# Mutations in a nanobody designed against a Marinomonas DUF4250 protein

The target is a DUF4250 domain-containing protein from Marinomonas, or possibly one domain of it.

Target sequence: MNLNNQNIASMDINMLFSIINLKLRNDFSSLSSLCASFEIDEQRLIERLKSGGFHFETKENQFKRDSL

Starting nanobody (VHH), numbered sequentially along the chain: QVKLEESGGGLVQAGGSLRLSCAASGRTFSKYTMGWFRQTPGKERELVAAILPGGGPPHYADSVKGRFTISRDNAKSTVYLQMNSLKPEDTAVYYCAADDNDYGKLYWGPGTQVTVSS

Computed backbone of the complex, before any changes:
Amino acid sequence: MNLNNQNIASMDINMLFSIINLKLRNDFSSLSSLCASFEIDEQRLIERLKSGGFHFETKENQFKRDSL
Amino acid sequence: QVKLEESGGGLVQAGGSLRLSCAASGRTFSKYTMGWFRQTPGKERELVAAILPGGGPPHYADSVKGRFTISRDNAKSTVYLQMNSLKPEDTAVYYCAADDNDYGKLYWGPGTQVTVSS
Repeated sequence: MNLNNQNIASMDINMLFSIINLKLRNDFSSLSSLCASFEIDEQRLIERLKSGGFHFETKENQFKRDSL
Repeated sequence: QVKLEESGGGLVQAGGSLRLSCAASGRTFSKYTMGWFRQTPGKERELVAAILPGGGPPHYADSVKGRFTISRDNAKSTVYLQMNSLKPEDTAVYYCAADDNDYGKLYWGPGTQVTVSS
């Protein structure tokens, strides 16, 4: 299943976190370039991962688990 | 750090099967998300399959879903890719990858060639 707006809404949240981070480490220097390449809504991706307890760290170009 | 080594590649006829193995040496295999990537000449590496540290439902590329199965054996520090119903377009170098999200580190194996002839 390729990344798209429909899949980011329905994919297991931990798998989404892992797949996005793998692509950021391997293929994309920014979240915006990843989202542009797959034609996905950056804000929707951020909100979906936020609902699972993850946030984007720009300095590391990675999503990270929220601290409590 | 982890060292990865793939095995099981080779030449196979279309419609056939291969099973790739990726042995990890080093500590902390059980915490990594494991993945299989593939690359054909002139193209970027494509994620084929991934599996979380705790197992659970794997992720597959649409082009391989229903034909490939990823699994892991944490006791043996090994991840597998069972490839069934192989097609010529599956021909690529297949790479094992280990992802340490806690430290932002991605480890790669050297790759194994899979060639599917018609």

All structures and effects on binding are computed predictions, not measurements.

1. N101G+G104D, in CDR3 of the binder, gives weaker predicted binding than the starting design. The pair moves a flexible glycine from position 104 to 101, removes an amide and adds a negative charge to an already acidic loop. Neither design is placed reliably on the target, so contacts cannot explain the loss. The starting design remains the incumbent, the best design so far.

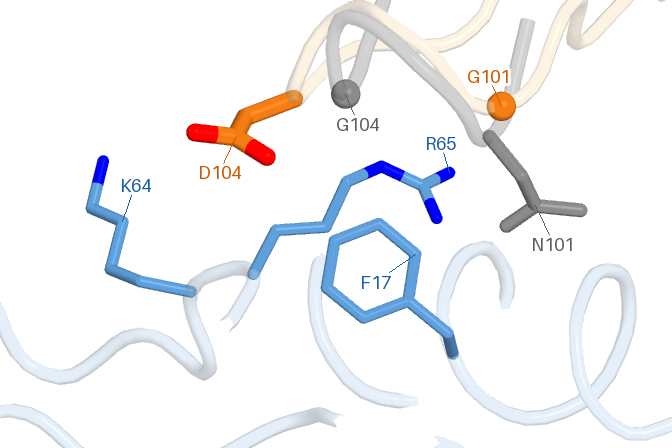
N101G+G104D near target Phe17, Lys64 and Arg65, with the old binder laid onto the new pose, old side chains in gray, new ones in orange and target residues in blue. Dashes in these pictures mark polar contacts in a single prediction; the text counts only contacts that most of the models share.

2. With D99N in CDR3, predicted binding is weaker. The mutation removes a negative charge while keeping nearly the same size and shape, and the binding mode stays uncertain. Neutralizing this position is apparently not enough to help, and Asp99 is retained.

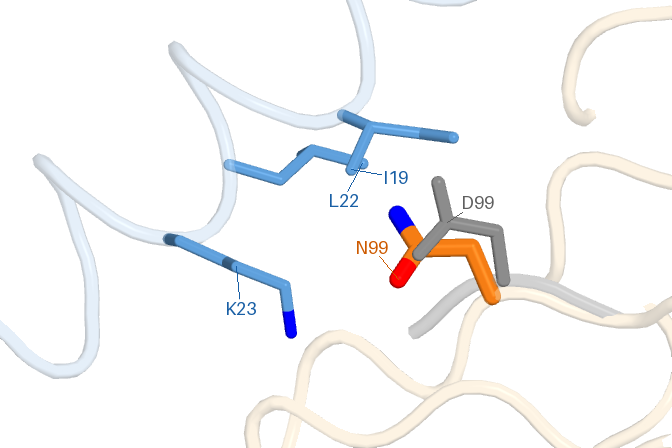
D99N with target Ile19, Leu22 and Lys23, the old binder superposed on the new pose.

3. L52F+L106K makes predicted binding weaker and is discarded. One leucine, in CDR2, becomes a larger aromatic residue, while the other, in CDR3, becomes positively charged. There is no dependable model of the interface before or after, and the loss cannot be assigned to either mutation.

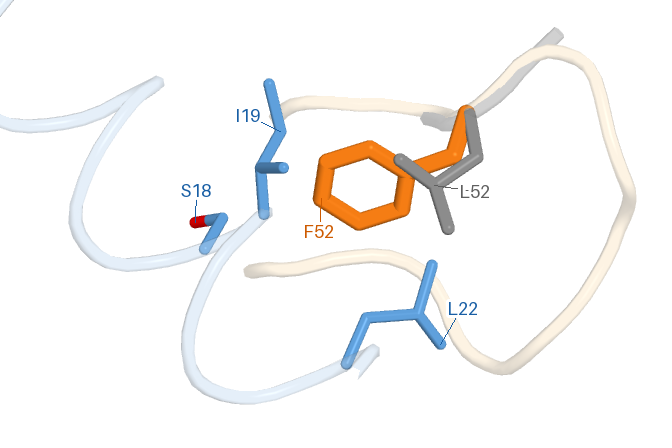
L52F with target Ser18, Ile19 and Leu22, the old binder superposed on the new pose.

4. Y103G leaves predicted binding about the same. CDR3 loses a large aromatic side chain and gains backbone freedom. The incumbent has no settled position on the target, and in the variant Gly103 only grazes target Lys64. The ring seems to contribute little in this background, and the mutation is not adopted.

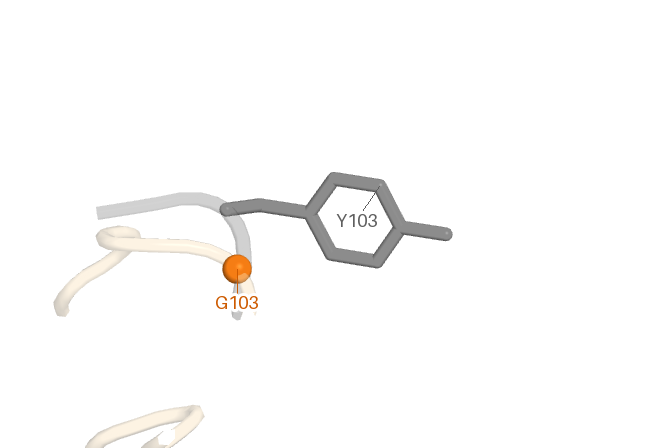
Y103G, with no target residue close enough to be drawn.

5. After I51V in CDR2, predicted binding is essentially unchanged. Valine keeps the branched, hydrophobic character of isoleucine with one carbon fewer. Neither version docks convincingly, leaving no contacts to compare, and the incumbent keeps Ile51.

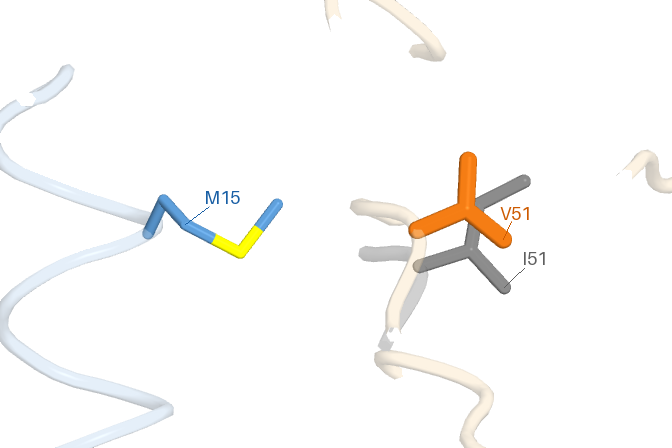
I51V beside target Met15.

6. T33N+H59Q yields weaker predicted binding. Polar amides replace a small hydroxyl-bearing side chain in CDR1 and an imidazole ring in CDR2. The binder's placement remains unresolved, so the cause of the loss is unknown. Both mutations are dropped.

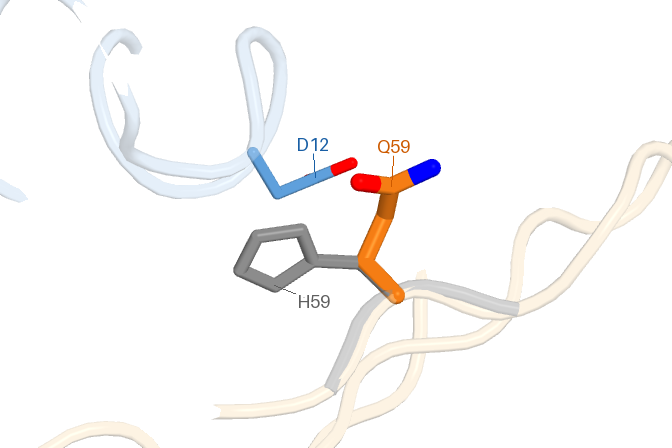
H59Q near target Asp12, the old binder superposed on the new pose.

7. L52I in CDR2 makes no appreciable difference to predicted binding. The side chain keeps its size and hydrophobicity, but its branch point moves closer to the backbone. The complex is still poorly defined, and Leu52 stays.

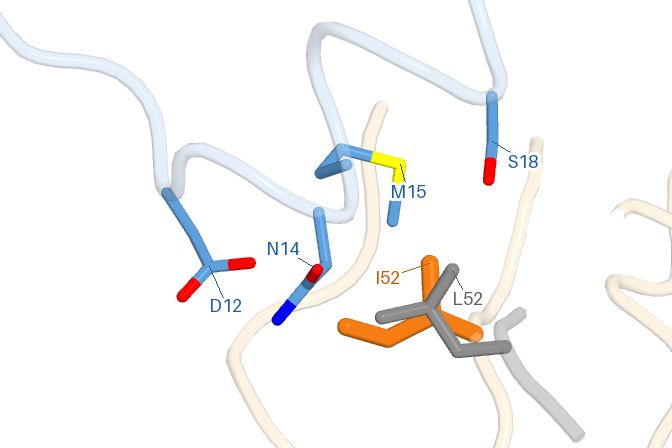
L52I with target Asp12, Asn14, Met15 and Ser18.

8. For T33F+L52I, predicted binding is about level with the incumbent. This variant does have identifiable contacts along a target helix: Phe33 in CDR1 lies against target Met15, Ser18 and Leu22, and Ile52 in CDR2 against target Asn14 and Met15. Since L52I alone gives no defined placement, the added ring probably helps seat the binder. That brings no clear overall gain, and the pair is not carried forward.

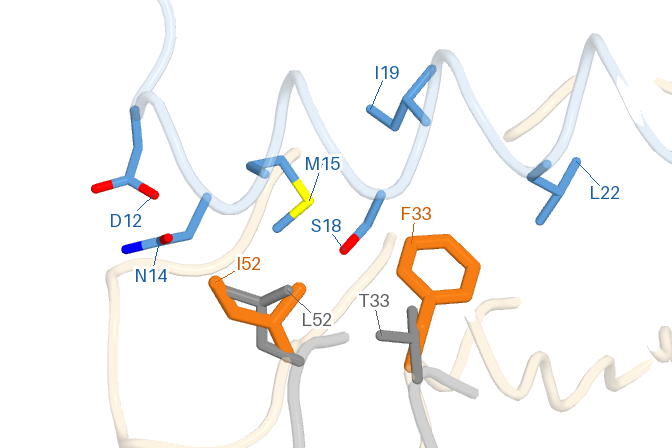
T33F+L52I with target Asp12, Asn14, Met15, Ser18, Ile19 and Leu22.

9. D100V in CDR3 leads to weaker predicted binding. A branched hydrophobic side chain replaces a carboxylate, and neither design offers trustworthy contacts to explain the result. Simply making the loop less acidic and more hydrophobic does not appear sufficient. Asp100 is kept.

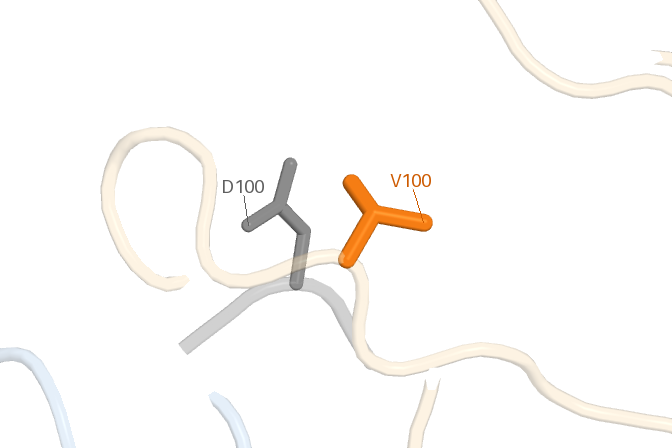
D100V, the old binder superposed on the new pose, with no target residue near enough to show.

10. When D99N+G104N is introduced into CDR3, predicted binding is weaker. The loop loses a charge and a glycine and gains two amides, without settling on the target. D99N is also unfavorable alone in round 2, so the added Asn104 evidently fails to rescue it. The starting design is still the incumbent.

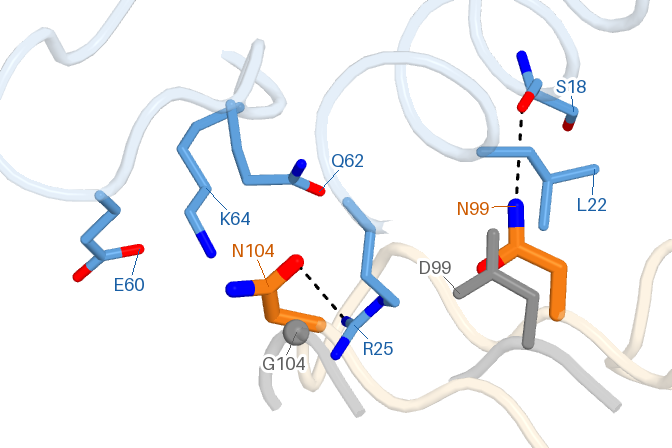
D99N+G104N with target Ser18, Leu22, Arg25, Glu60, Gln62 and Lys64.

11. D99W in CDR3 makes predicted binding much stronger. Whereas the Asp99 design has no reliable binding mode, Trp99 hydrogen-bonds to both the side chain and the backbone of target Ser18 and rests against target Leu22. These two residues lie one helical turn apart, presenting a small polar group beside a hydrophobic one. Tryptophan, with a broad ring system and a hydrogen-bond donor, suits such a surface. Because asparagine removes the same charge without benefit, the gain probably comes from what the indole adds. This variant becomes the incumbent.

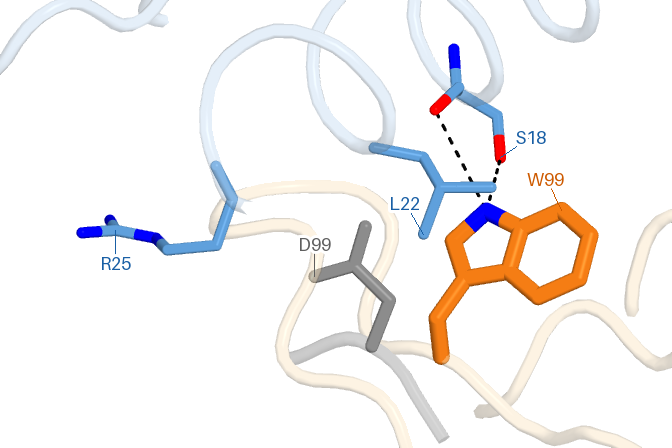
D99W with target Ser18, Leu22 and Arg25.

12. With H59V in CDR2, predicted binding is stronger, and the mutation is carried forward. His59 contacts target Met1, Met15 and Ile19; Val59 keeps both methionines and exchanges Ile19 for target Met11. Binder framework residue Leu47 also gains a hydrogen bond between its backbone and that of target Met1. A compact nonpolar side chain plausibly fits among the flexible methionines better than a polar imidazole, and may let the two backbones approach.

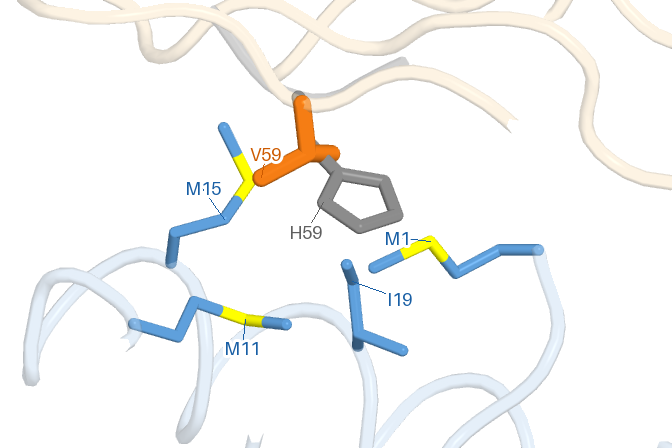
H59V with target Met1, Met11, Met15 and Ile19.

13. Y103F in CDR3 leaves predicted binding effectively unchanged. Tyr103 and Phe103 each form a backbone hydrogen bond to target Arg25, which suggests that the tyrosine hydroxyl is dispensable. Elsewhere, binder Leu47 loses its contact with target Ile19 at no evident net cost. The incumbent retains Tyr103.

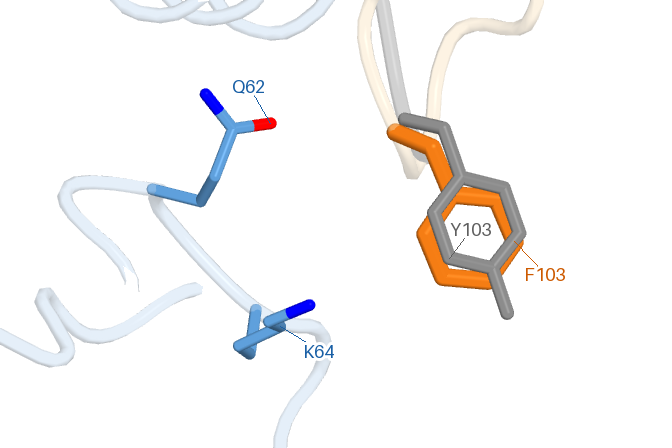
Y103F near target Gln62 and Lys64.

14. N101S+K105A, both in CDR3, gives stronger predicted binding. Like Asn101, Ser101 sits against target Phe17 and Ser18 and hydrogen-bonds to the latter, but it adds a backbone hydrogen bond to target Asn21. Lys105 only brushes target Arg25, and Ala105 has no persistent target contact. The shorter serine may let the loop lie closer to the helix, while removing the lysine may ease repulsion from the arginine. Neither mutation is tested alone, so their shares are unknown. Both enter the incumbent.

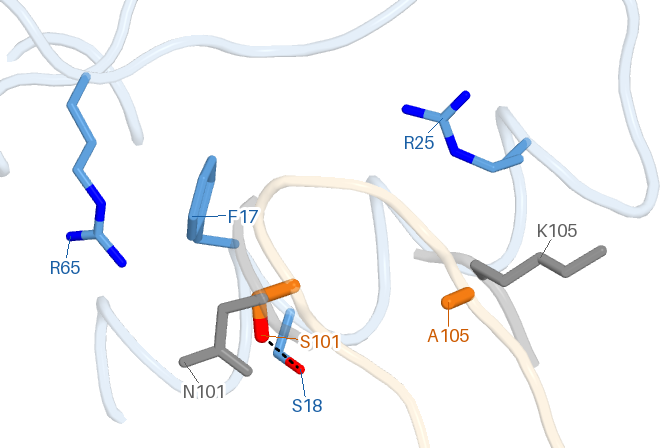
N101S+K105A with target Phe17, Ser18, Arg25 and Arg65.

15. After A50M+W99Y, predicted binding is much weaker. In the incumbent, Ala50 of CDR2 contacts target Met15, and Trp99 engages target Ser18 and Leu22; the variant can no longer be placed with confidence. Methionine may be too long for the space that alanine occupies, or tyrosine may fail to reproduce the shape and hydrogen-bond geometry of the indole. Either or both could be responsible, and the pair is rejected.

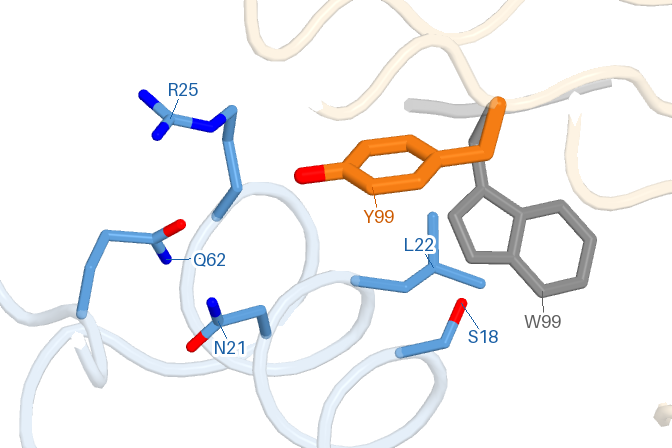
W99Y with target Ser18, Asn21, Leu22, Arg25 and Gln62, the variant superposed on the earlier design's pose.

16. L106T in CDR3 results in much weaker predicted binding. Leu106 lies against target Leu22 and Asn26, whereas the Thr106 variant has no well-defined binding mode. Threonine is shorter, more polar and branched next to the backbone. In the loop as it stands, it may give up the leucine's packing without reaching a replacement contact. The incumbent is unchanged.

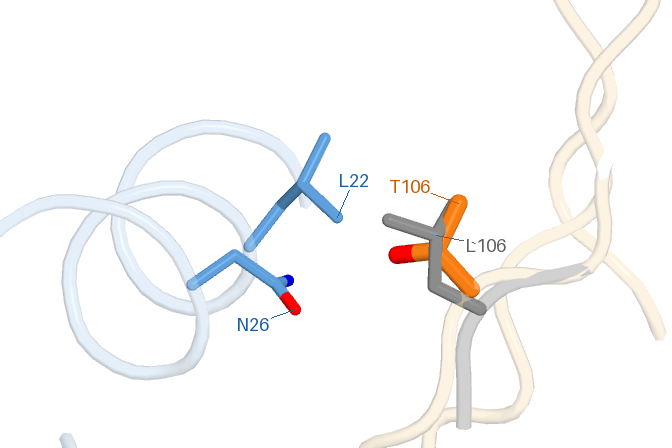
L106T with target Leu22 and Asn26, the variant superposed on the earlier design's pose.

17. With Y103G+L106T, predicted binding is stronger, and both mutations are adopted. Thr106 keeps the leucine's contact with target Leu22 and replaces packing against target Asn26 with a hydrogen bond. Position 103 only skims target Arg25 as either tyrosine or glycine, but binder Asp100 and Ser101 gain backbone hydrogen bonds to that arginine. The variant differs from that of round 16 only by Gly103, so the glycine is what makes Thr106 acceptable, probably by letting CDR3 adjust its shape. Y103G alone is neutral in the starting design and untested in this background, so it is unclear whether the gain needs both.

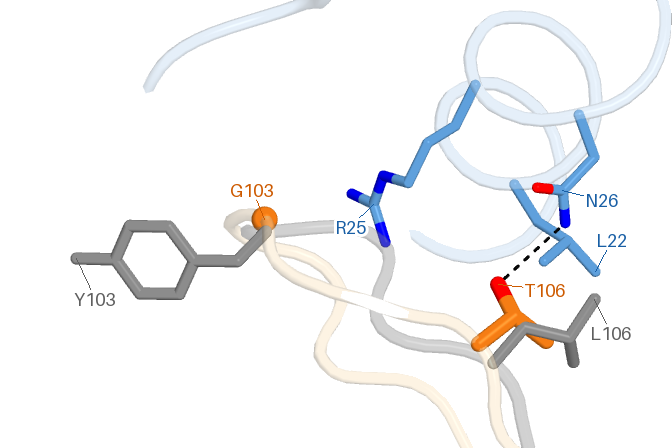
Y103G+L106T with target Leu22, Arg25 and Asn26.

18. L52V+P58I in CDR2 makes predicted binding weaker. Leu52 reaches target Asn14 and Met15, while the shorter Val52 retains only Met15. Position 58 has marginal contact with target Met15 before and after. Binder Pro57 gains a contact with target Asp12, and binder Gly104 a backbone hydrogen bond to target Arg25, but these apparently do not compensate. The loss may reflect reduced reach at 52, removal of the proline's backbone restraint, or both. Neither mutation is kept.

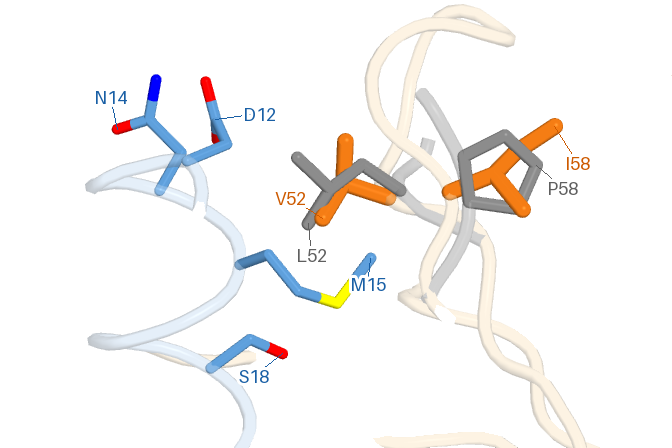
L52V+P58I with target Asp12, Asn14, Met15 and Ser18.

19. For L52F in CDR2, predicted binding is much weaker. Leu52 fits against target Asn14 and Met15, whereas the Phe52 variant lacks a reliable placement. The larger, rigid ring probably crowds this part of the helix. That reading is compatible with the loss in round 3, which includes L52F, and with the neutral result for the leucine-sized isoleucine in round 7. Leu52 is retained.

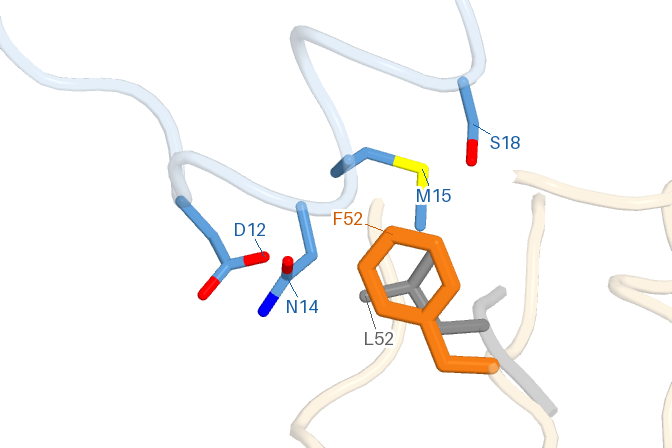
L52F with target Asp12, Asn14, Met15 and Ser18.

The best design overall is the incumbent from round 17, which carries H59V+D99W+N101S+Y103G+K105A+L106T. Its predicted binding is much stronger than that of the starting design, and its interface is modelled with confidence.

Final sequence: QVKLEESGGGLVQAGGSLRLSCAASGRTFSKYTMGWFRQTPGKERELVAAILPGGGPPVYADSVKGRFTISRDNAKSTVYLQMNSLKPEDTAVYYCAAWDSDGGATYWGPGTQVTVSS

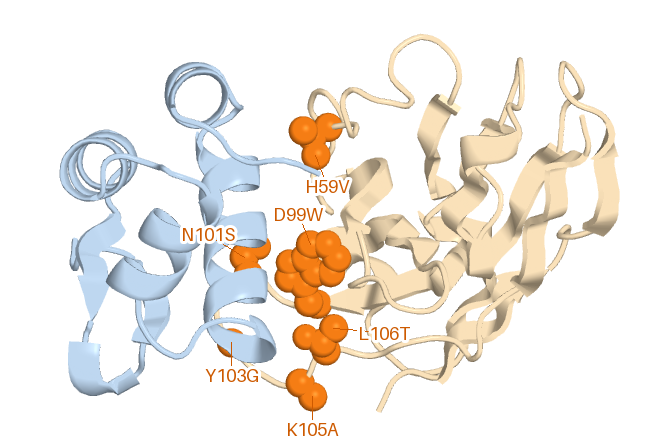
The whole final complex, with the target in pale blue, the binder in pale orange and side chains that differ from the start as orange spheres.

The predictions favor a binder that covers the target's helical surface from Asn14 to Asn26. The clearest preference is for tryptophan at binder position 99, combining hydrogen bonds to target Ser18 with packing against target Leu22. Around target Met1 and Met15, they favor small or medium aliphatic side chains: Ala50, Leu52 and Val59 in CDR2, supported by framework Leu47 and Ala61.

The polar contacts come from short side chains and the CDR3 backbone. Binder Thr33 and Ser101 hydrogen-bond to target Ser18, Ser101 makes backbone hydrogen bonds to target Asn21 and Arg25, and binder Asp100 makes one to the same arginine. Binder Asp102, which is never varied, lies against target Phe17 and forms a salt bridge with target Arg65. Threonine at binder position 106 serves both target Leu22 and Asn26, but is favored only alongside Gly103.

In the binder, the predictions argue against phenylalanine at 52, against Thr106 with Tyr103 still in place and, at least in the starting background, against asparagine at 99 or valine at 100. A50M+W99Y and L52V+P58I are disfavored as pairs, with the contribution of each mutation unresolved.